Researcher: The starting design is a nanobody against a transcriptional regulator from Alphaproteobacteria.

Target: MEISRSQCPIATSLETIGDRWTLVLVRDLLAGKRKYSDFLDSPERITTSTLADRLNRMEQAGLVRKRAYQERPKRFEYTLTEKGEALLPTLQEICRWANHYMPETWKPPDWFMTRKPA

Nanobody: EVQLVESGGGLVQPGGSLRLSCAASGFTSKFYVMAWFRQAPGKEREGVSGIYSVIGTIYYADSVKGRFTISSDNAKNTVYLQMNSLRPEDTAVYYCARMNNYFADPWDPSNYDYWGKGTLVTVSS

Structure prediction before any mutation:
Amino acid sequence: MEISRSQCPIATSLETIGDRWTLVLVRDLLAGKRKYSDFLDSPERITTSTLADRLNRMEQAGLVRKRAYQERPKRFEYTLTEKGEALLPTLQEICRWANHYMPETWKPPDWFMTRKPA
Amino acid sequence: EVQLVESGGGLVQPGGSLRLSCAASGFTSKFYVMAWFRQAPGKEREGVSGIYSVIGTIYYADSVKGRFTISSDNAKNTVYLQMNSLRPEDTAVYYCARMNNYFADPWDPSNYDYWGKGTLVTVSS
Repeated sequence: MEISRSQCPIATSLETIGDRWTLVLVRDLLAGKRKYSDFLDSPERITTSTLADRLNRMEQAGLVRKRAYQERPKRFEYTLTEKGEALLPTLQEICRWANHYMPETWKPPDWFMTRKPA
Repeated sequence: EVQLVESGGGLVQPGGSLRLSCAASGFTSKFYVMAWFRQAPGKEREGVSGIYSVIGTIYYADSVKGRFTISSDNAKNTVYLQMNSLRPEDTAVYYCARMNNYFADPWDPSNYDYWGKGTLVTVSS
């Protein structure tokens, strides 16, 4: 973990999840996206360079693991670790807050909001 | 070219059954919702049922629960709506629709970018 501005758990967490993409990719992984091309199919229109950088950062932070599923060309799939999966309740609360104060935001699917941590 | 083609509509007596089909072609996205909407004369288009790709989650409008069943055949890129115990209130044009994401509200027709032409279902004596 890089040096944090303080030992505050909010501030410390933002060093890992405080960018525009990491939690969006956690959302996508919870929805069953696994392969690089799956993540490019995003309503937020992530670029290939951003996706590659963020998946690497997430692996280094212990949020995802990768595994080769093809050798020619070599291709990886990504899954959430236990640490990454533990962000589900956090995402659900972000959705509740956003829907309350920004009513133009999409109503999240029921399967996401009722999902329980494994 | 992307295309959604409905079939299976027709005239049926109350209590009868129909099976609607929606064949999808030309789509490349893996993560999508396929849904059935219906519109009766003089009414707004309303959601009936839908199915998420990959995860397979299904939902139904309260008015059709227990009577309608949605299913998919991934090999044929086709979604079905089995409609049992049909009532005159089910009379409508039924539309197949697709949105290529998991995250928009699936009950809101404005979130669907692709629509079939519709198939008429008439439930009458």

Numbering runs sequentially along each chain, not by an antibody scheme. How does it sit?

Modeller: Every structure and outcome here is computed, not measured. In the binder's CDR1, Lys30 forms a salt bridge with target Asp38, and Phe31 lies beside it. CDR2 gathers around target Trp111. CDR3 reaches from the target helix carrying Arg27, Asp28 and Ala31 to loop residues Pro43, Trp106 and Lys107.

Researcher: Binder Phe103, in CDR3, touches target Arg27, Asp28, Ala31, Pro43 and Trp106. How would you categorise F103G?

Modeller: Strongly affinity-reducing, by prediction. Glycine only grazes the target from Trp106 to Pro109. Removing the ring probably leaves a gap and loosens the loop.

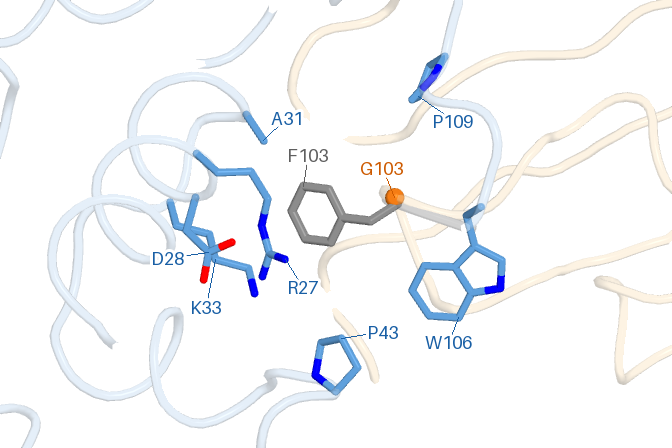
F103G with target residues including Arg27, Pro43 and Trp106, showing the old side chain in gray, the new in orange and the target in blue. These views use one predicted model apiece and draw its polar contacts as dashes; the text follows the consensus of the predictions, so the two can differ.

Researcher: Thr57, in CDR2, rests against target Trp111. T57I: good idea or bad?

Modeller: Good idea; predicted affinity rises. Isoleucine keeps that contact, and binder Tyr52 gains a hydrogen bond to Trp111, though binder Tyr102 loses touch with it. A nonpolar side chain likely suits the indole better. T57I is carried forward.

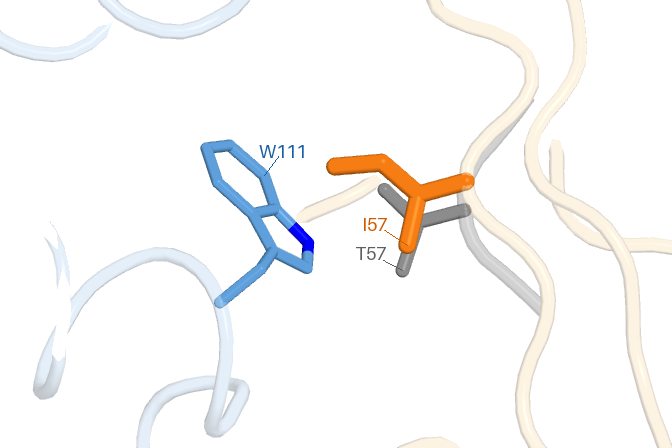
T57I beside target Trp111.

Researcher: Ile57 now meets target Trp111. Before I order I57V, does it hurt binding?

Modeller: No, it's predicted to be essentially neutral. Valine still reaches Trp111, so the extra carbon seems dispensable. Ile57 stays.

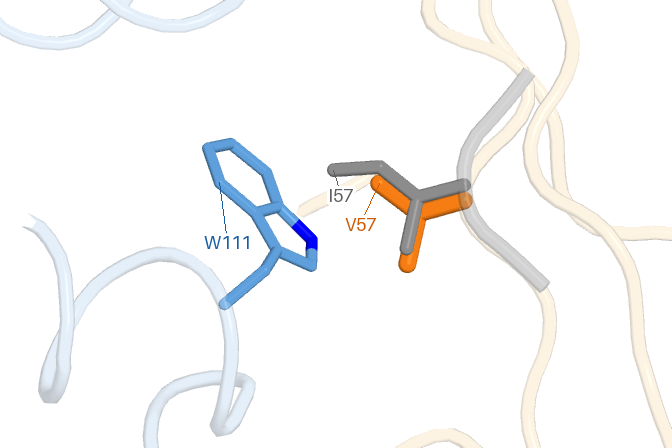
I57V beside target Trp111.

Researcher: The binder's own Trp107, in CDR3, has no lasting target contact. After W107Y, how well does it bind?

Modeller: Probably about as well as before, in the prediction. Tyrosine makes no lasting contact either, which may be why the swap matters little. It isn't kept.

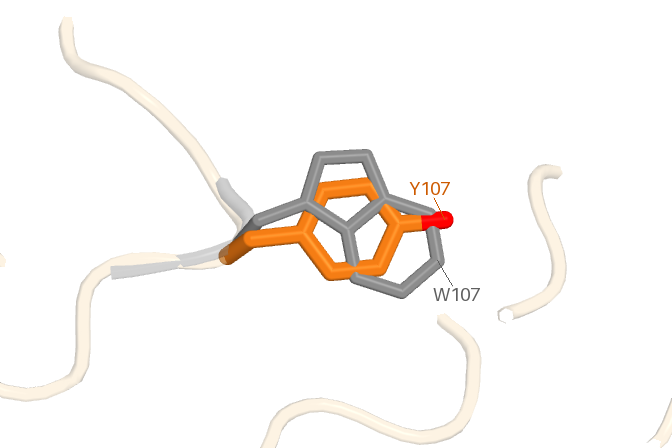
W107Y, with no target residue near enough to draw.

Researcher: Tyr102, in CDR3, touches target Ala31. What category does Y102F fall into?

Modeller: Affinity-neutral, as computed. The ring now meets target Trp111 instead, perhaps trading one nonpolar contact for another. Tyr102 stays.

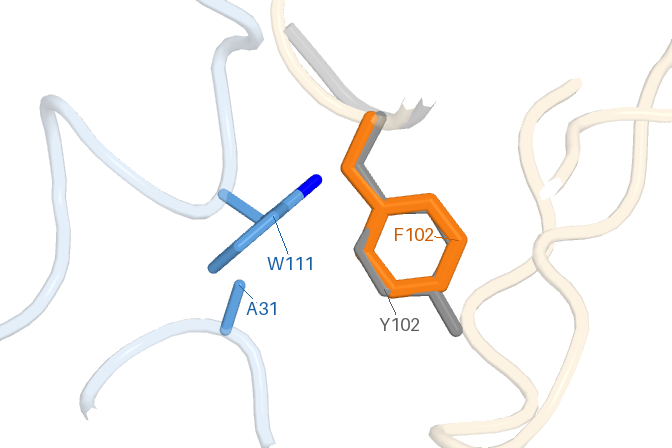
Y102F with target Ala31 and Trp111.

Researcher: Phe103 currently contacts target Arg27, Ala31, Pro43 and Trp106. Is F103I a good idea or a bad one?

Modeller: Neither, really; modelled binding holds steady. Isoleucine keeps all but Ala31, while binder Tyr52 picks up target Pro109 and binder Asn101 picks up target Trp106. A branched hydrophobic group apparently suffices in this arrangement. Phe103 remains.

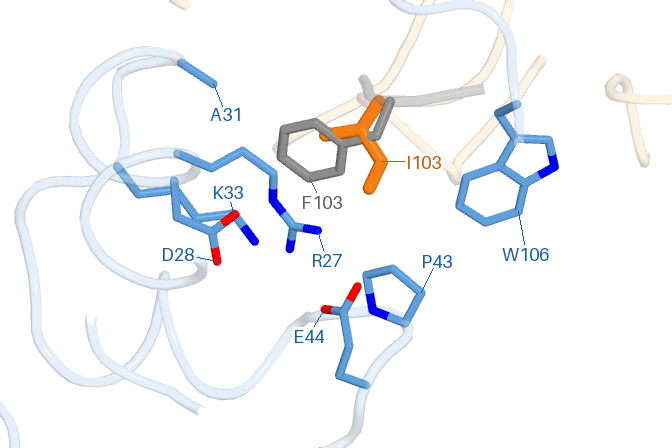
F103I with target residues including Arg27, Ala31, Pro43 and Trp106.

Researcher: Ile55, in CDR2, leans on target Trp111. Would ordering I55F cost me binding?

Modeller: No, it's predicted to help. Phenylalanine spans target Ala31 and Trp111, plausibly covering more nonpolar surface. Binder Ser29 and Tyr102 gain hydrogen bonds to target Asp41 and Arg27 respectively, and binder Asn101 meets target Trp106, though Tyr52 loses its hydrogen bond. I55F joins T57I in the best design so far.

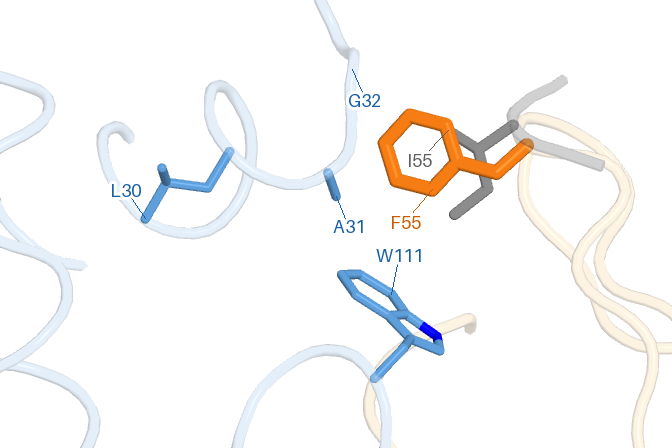
I55F with target Leu30, Ala31, Gly32 and Trp111.

Researcher: In that design, Phe103 sits among target Arg27, Cys95, Pro108, Pro109 and Phe112. How well does it bind after F103M?

Modeller: Much less well, the prediction says. Methionine gains target Trp111 but loses Cys95 and Pro108. Binder Tyr102 shifts toward target Lys33, giving up its Arg27 hydrogen bond and its packing with Asp28 and Trp111. A flexible chain may fill this pocket poorly. Phe103 stays.

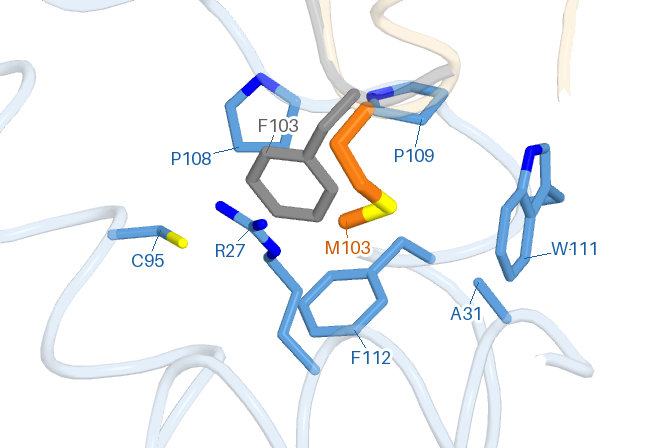
F103M with target residues including Arg27, Cys95, Pro108, Pro109 and Phe112.

Researcher: Tyr102 now hydrogen-bonds to target Arg27 and Asp28 and lies against Asp28, Ala31 and Trp111. How would you classify Y102F here?

Modeller: Predicted affinity-neutral. The hydrogen bonds go but the ring's contacts survive, suggesting that the hydroxyl adds little net benefit. Tyr102 is retained.

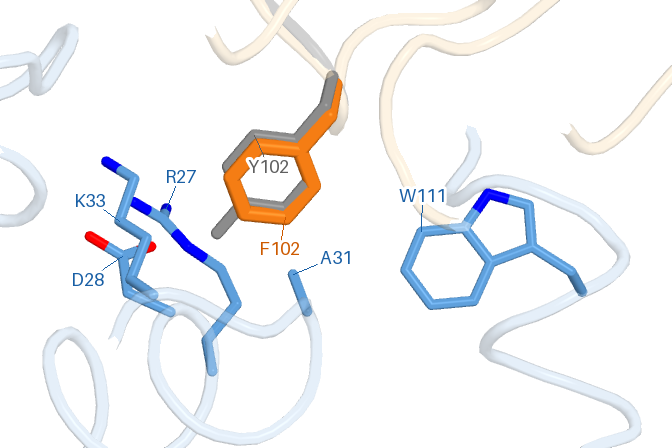
Y102F with target residues including Arg27, Asp28, Ala31 and Trp111.

Researcher: Ile57 still adjoins target Trp111. Good or bad idea to make I57R?

Modeller: Bad idea; computed binding drops. Arginine touches Trp111 too, but gains no salt bridge, so its charge is probably a burden on this nonpolar patch. Ile57 stays.

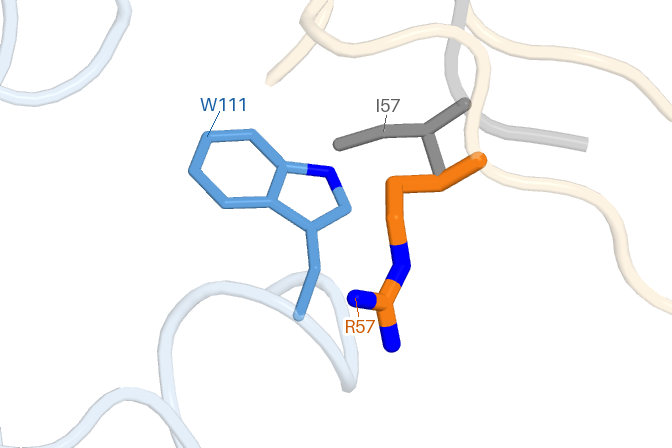
I57R beside target Trp111.

Researcher: Phe55 covers target Ala31 and Trp111. If F55M goes on the order sheet, does binding suffer?

Modeller: No, it's expected to be about neutral. Methionine reaches both, so reach may matter more than aromaticity. Binder Tyr102 loses its hydrogen bonds and its packing with target Asp28, while Phe103 gains target Trp106. Phe55 remains.

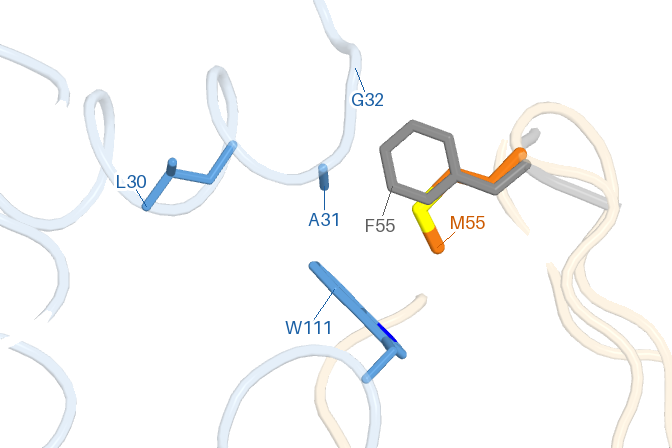
F55M with target Leu30, Ala31, Gly32 and Trp111.

Researcher: Phe31, in CDR1, lies against target Lys33 and Asp38. Where does binding stand after F31K?

Modeller: Far weaker, as modelled. Lysine keeps the Lys33 contact and even forms a salt bridge with Asp38, but binder Tyr102 loses its Arg27 hydrogen bond and Trp111 contact. An exposed ion pair may not repay the lost ring, especially with positive Lys33 so close. Phe31 stays.

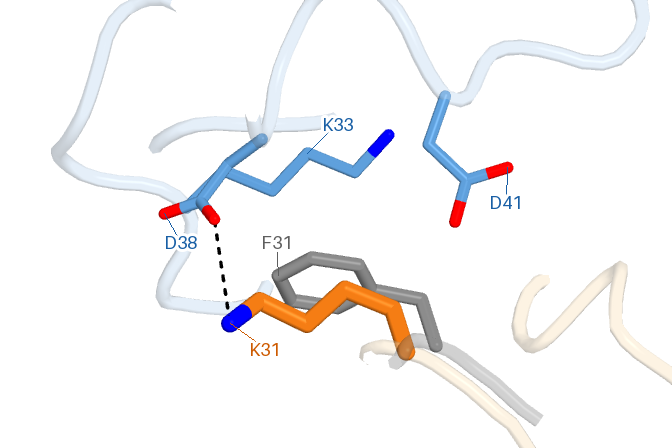
F31K with target Lys33, Asp38 and Asp41.

Researcher: Asn101, in CDR3, touches target Trp106. Which category is N101S?

Modeller: Affinity-reducing, in the prediction. Serine only brushes Trp106, and is likely too short to lie along the indole as the amide could. Asn101 is kept.

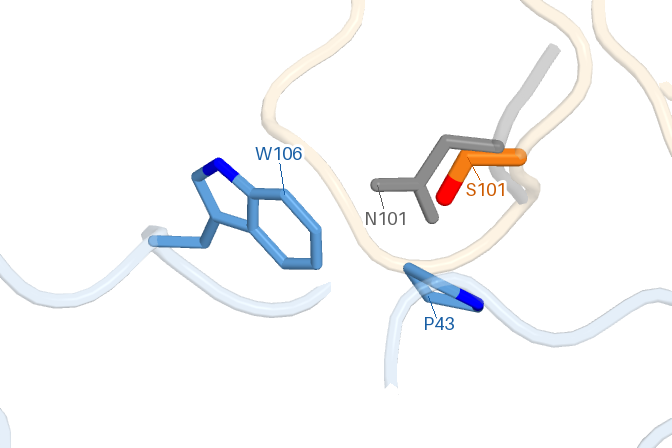
N101S with target Pro43 and Trp106.

Researcher: Back to Phe103, among target Arg27, Cys95, Pro108, Pro109 and Phe112. Is F103W a good idea or not?

Modeller: A bad one; predicted binding drops sharply. Tryptophan gains target Ala31, Trp111 and a hydrogen bond to Asp28, but loses Cys95 and Pro108, and binder Tyr102 loses its hydrogen bonds. The larger ring probably cannot seat in the same pocket and displaces its neighbour. Phe103 stays.

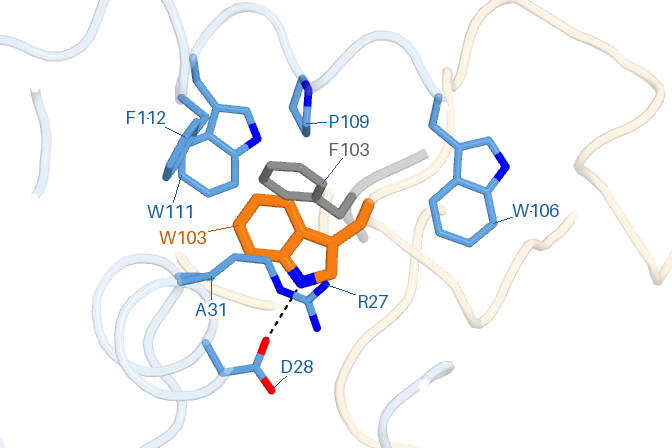
F103W with target residues including Arg27, Asp28, Trp111 and Phe112.

Researcher: Ile57 has target Trp111 as its partner. Before I order I57F, is it harmful to binding?

Modeller: No, computed binding is essentially unchanged. Phenylalanine keeps that contact, and binder Tyr102 adds a hydrogen bond to the backbone of target Arg27. Position 57 seems to accept nonpolar groups of varied size. Ile57 remains.

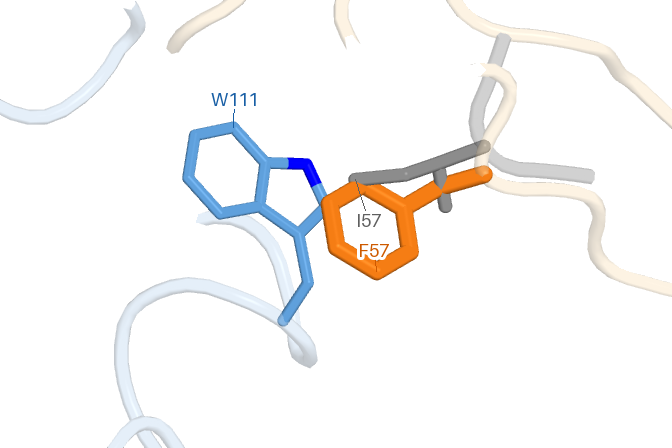
I57F beside target Trp111.

Researcher: Asp105, in CDR3, rests against target Lys107. How well does the D105L variant bind?

Modeller: Probably less well, going by the prediction. Leucine keeps the contact and adds a backbone-to-backbone hydrogen bond with Lys107, so the contacts don't explain the drop. Losing a negative charge near the lysine might contribute. Asp105 stays.

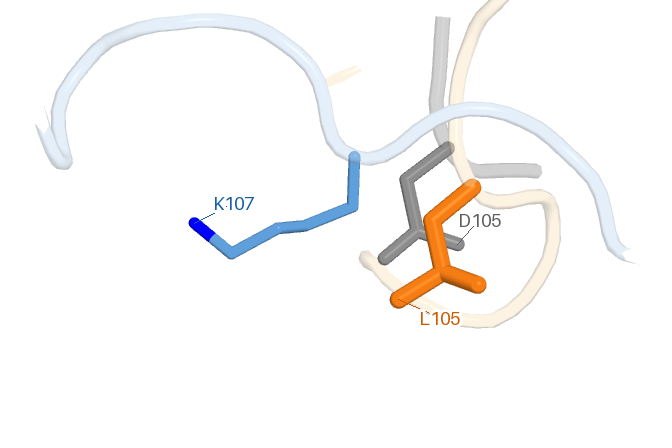
D105L beside target Lys107.

Researcher: Which design is best overall?

Modeller: The one carrying T57I and I55F. It is predicted to bind far better than the start, with a confidently modelled interface.

Final sequence: EVQLVESGGGLVQPGGSLRLSCAASGFTSKFYVMAWFRQAPGKEREGVSGIYSVFGIIYYADSVKGRFTISSDNAKNTVYLQMNSLRPEDTAVYYCARMNNYFADPWDPSNYDYWGKGTLVTVSS

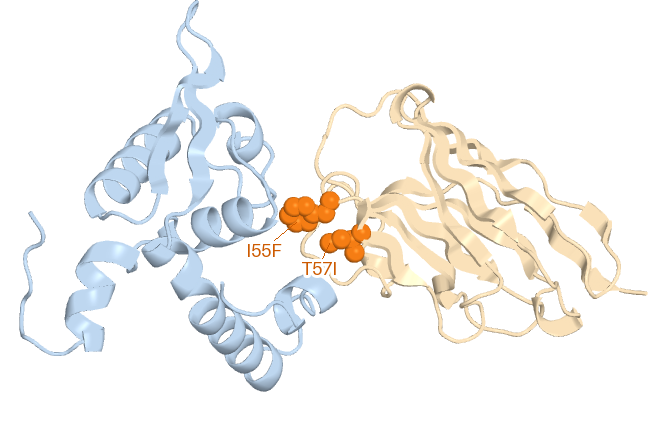
The final complex, with the target pale blue, the binder pale orange and the side chains that differ from the start as orange spheres.

Researcher: So what does this target want from a binder?

Modeller: The predictions favor nonpolar cover for target Trp111, alongside binder Tyr52. Binder position 55 does best with phenylalanine or methionine, which also reach target Ala31. Position 57 takes isoleucine, valine or phenylalanine over threonine or arginine.

In CDR3, they favor Phe103 in the pocket of target Arg27, Cys95, Pro108, Pro109 and Phe112; isoleucine matched it only in a test before I55F. Position 102 works with either tyrosine or phenylalanine. Asn101 is worth keeping against target Trp106, and Asp105 beside target Lys107. In CDR1, Phe31 is favored against target Lys33 and Asp38, while Ser29 and Lys30 supply polar contacts that no variant tested.

They argue against glycine, methionine or tryptophan at 103, lysine at 31, serine at 101 and leucine at 105. Avoid trading a well-fitted side chain just for a new hydrogen bond or salt bridge: F31K, F103W and D105L each gain one and are still predicted to bind less well.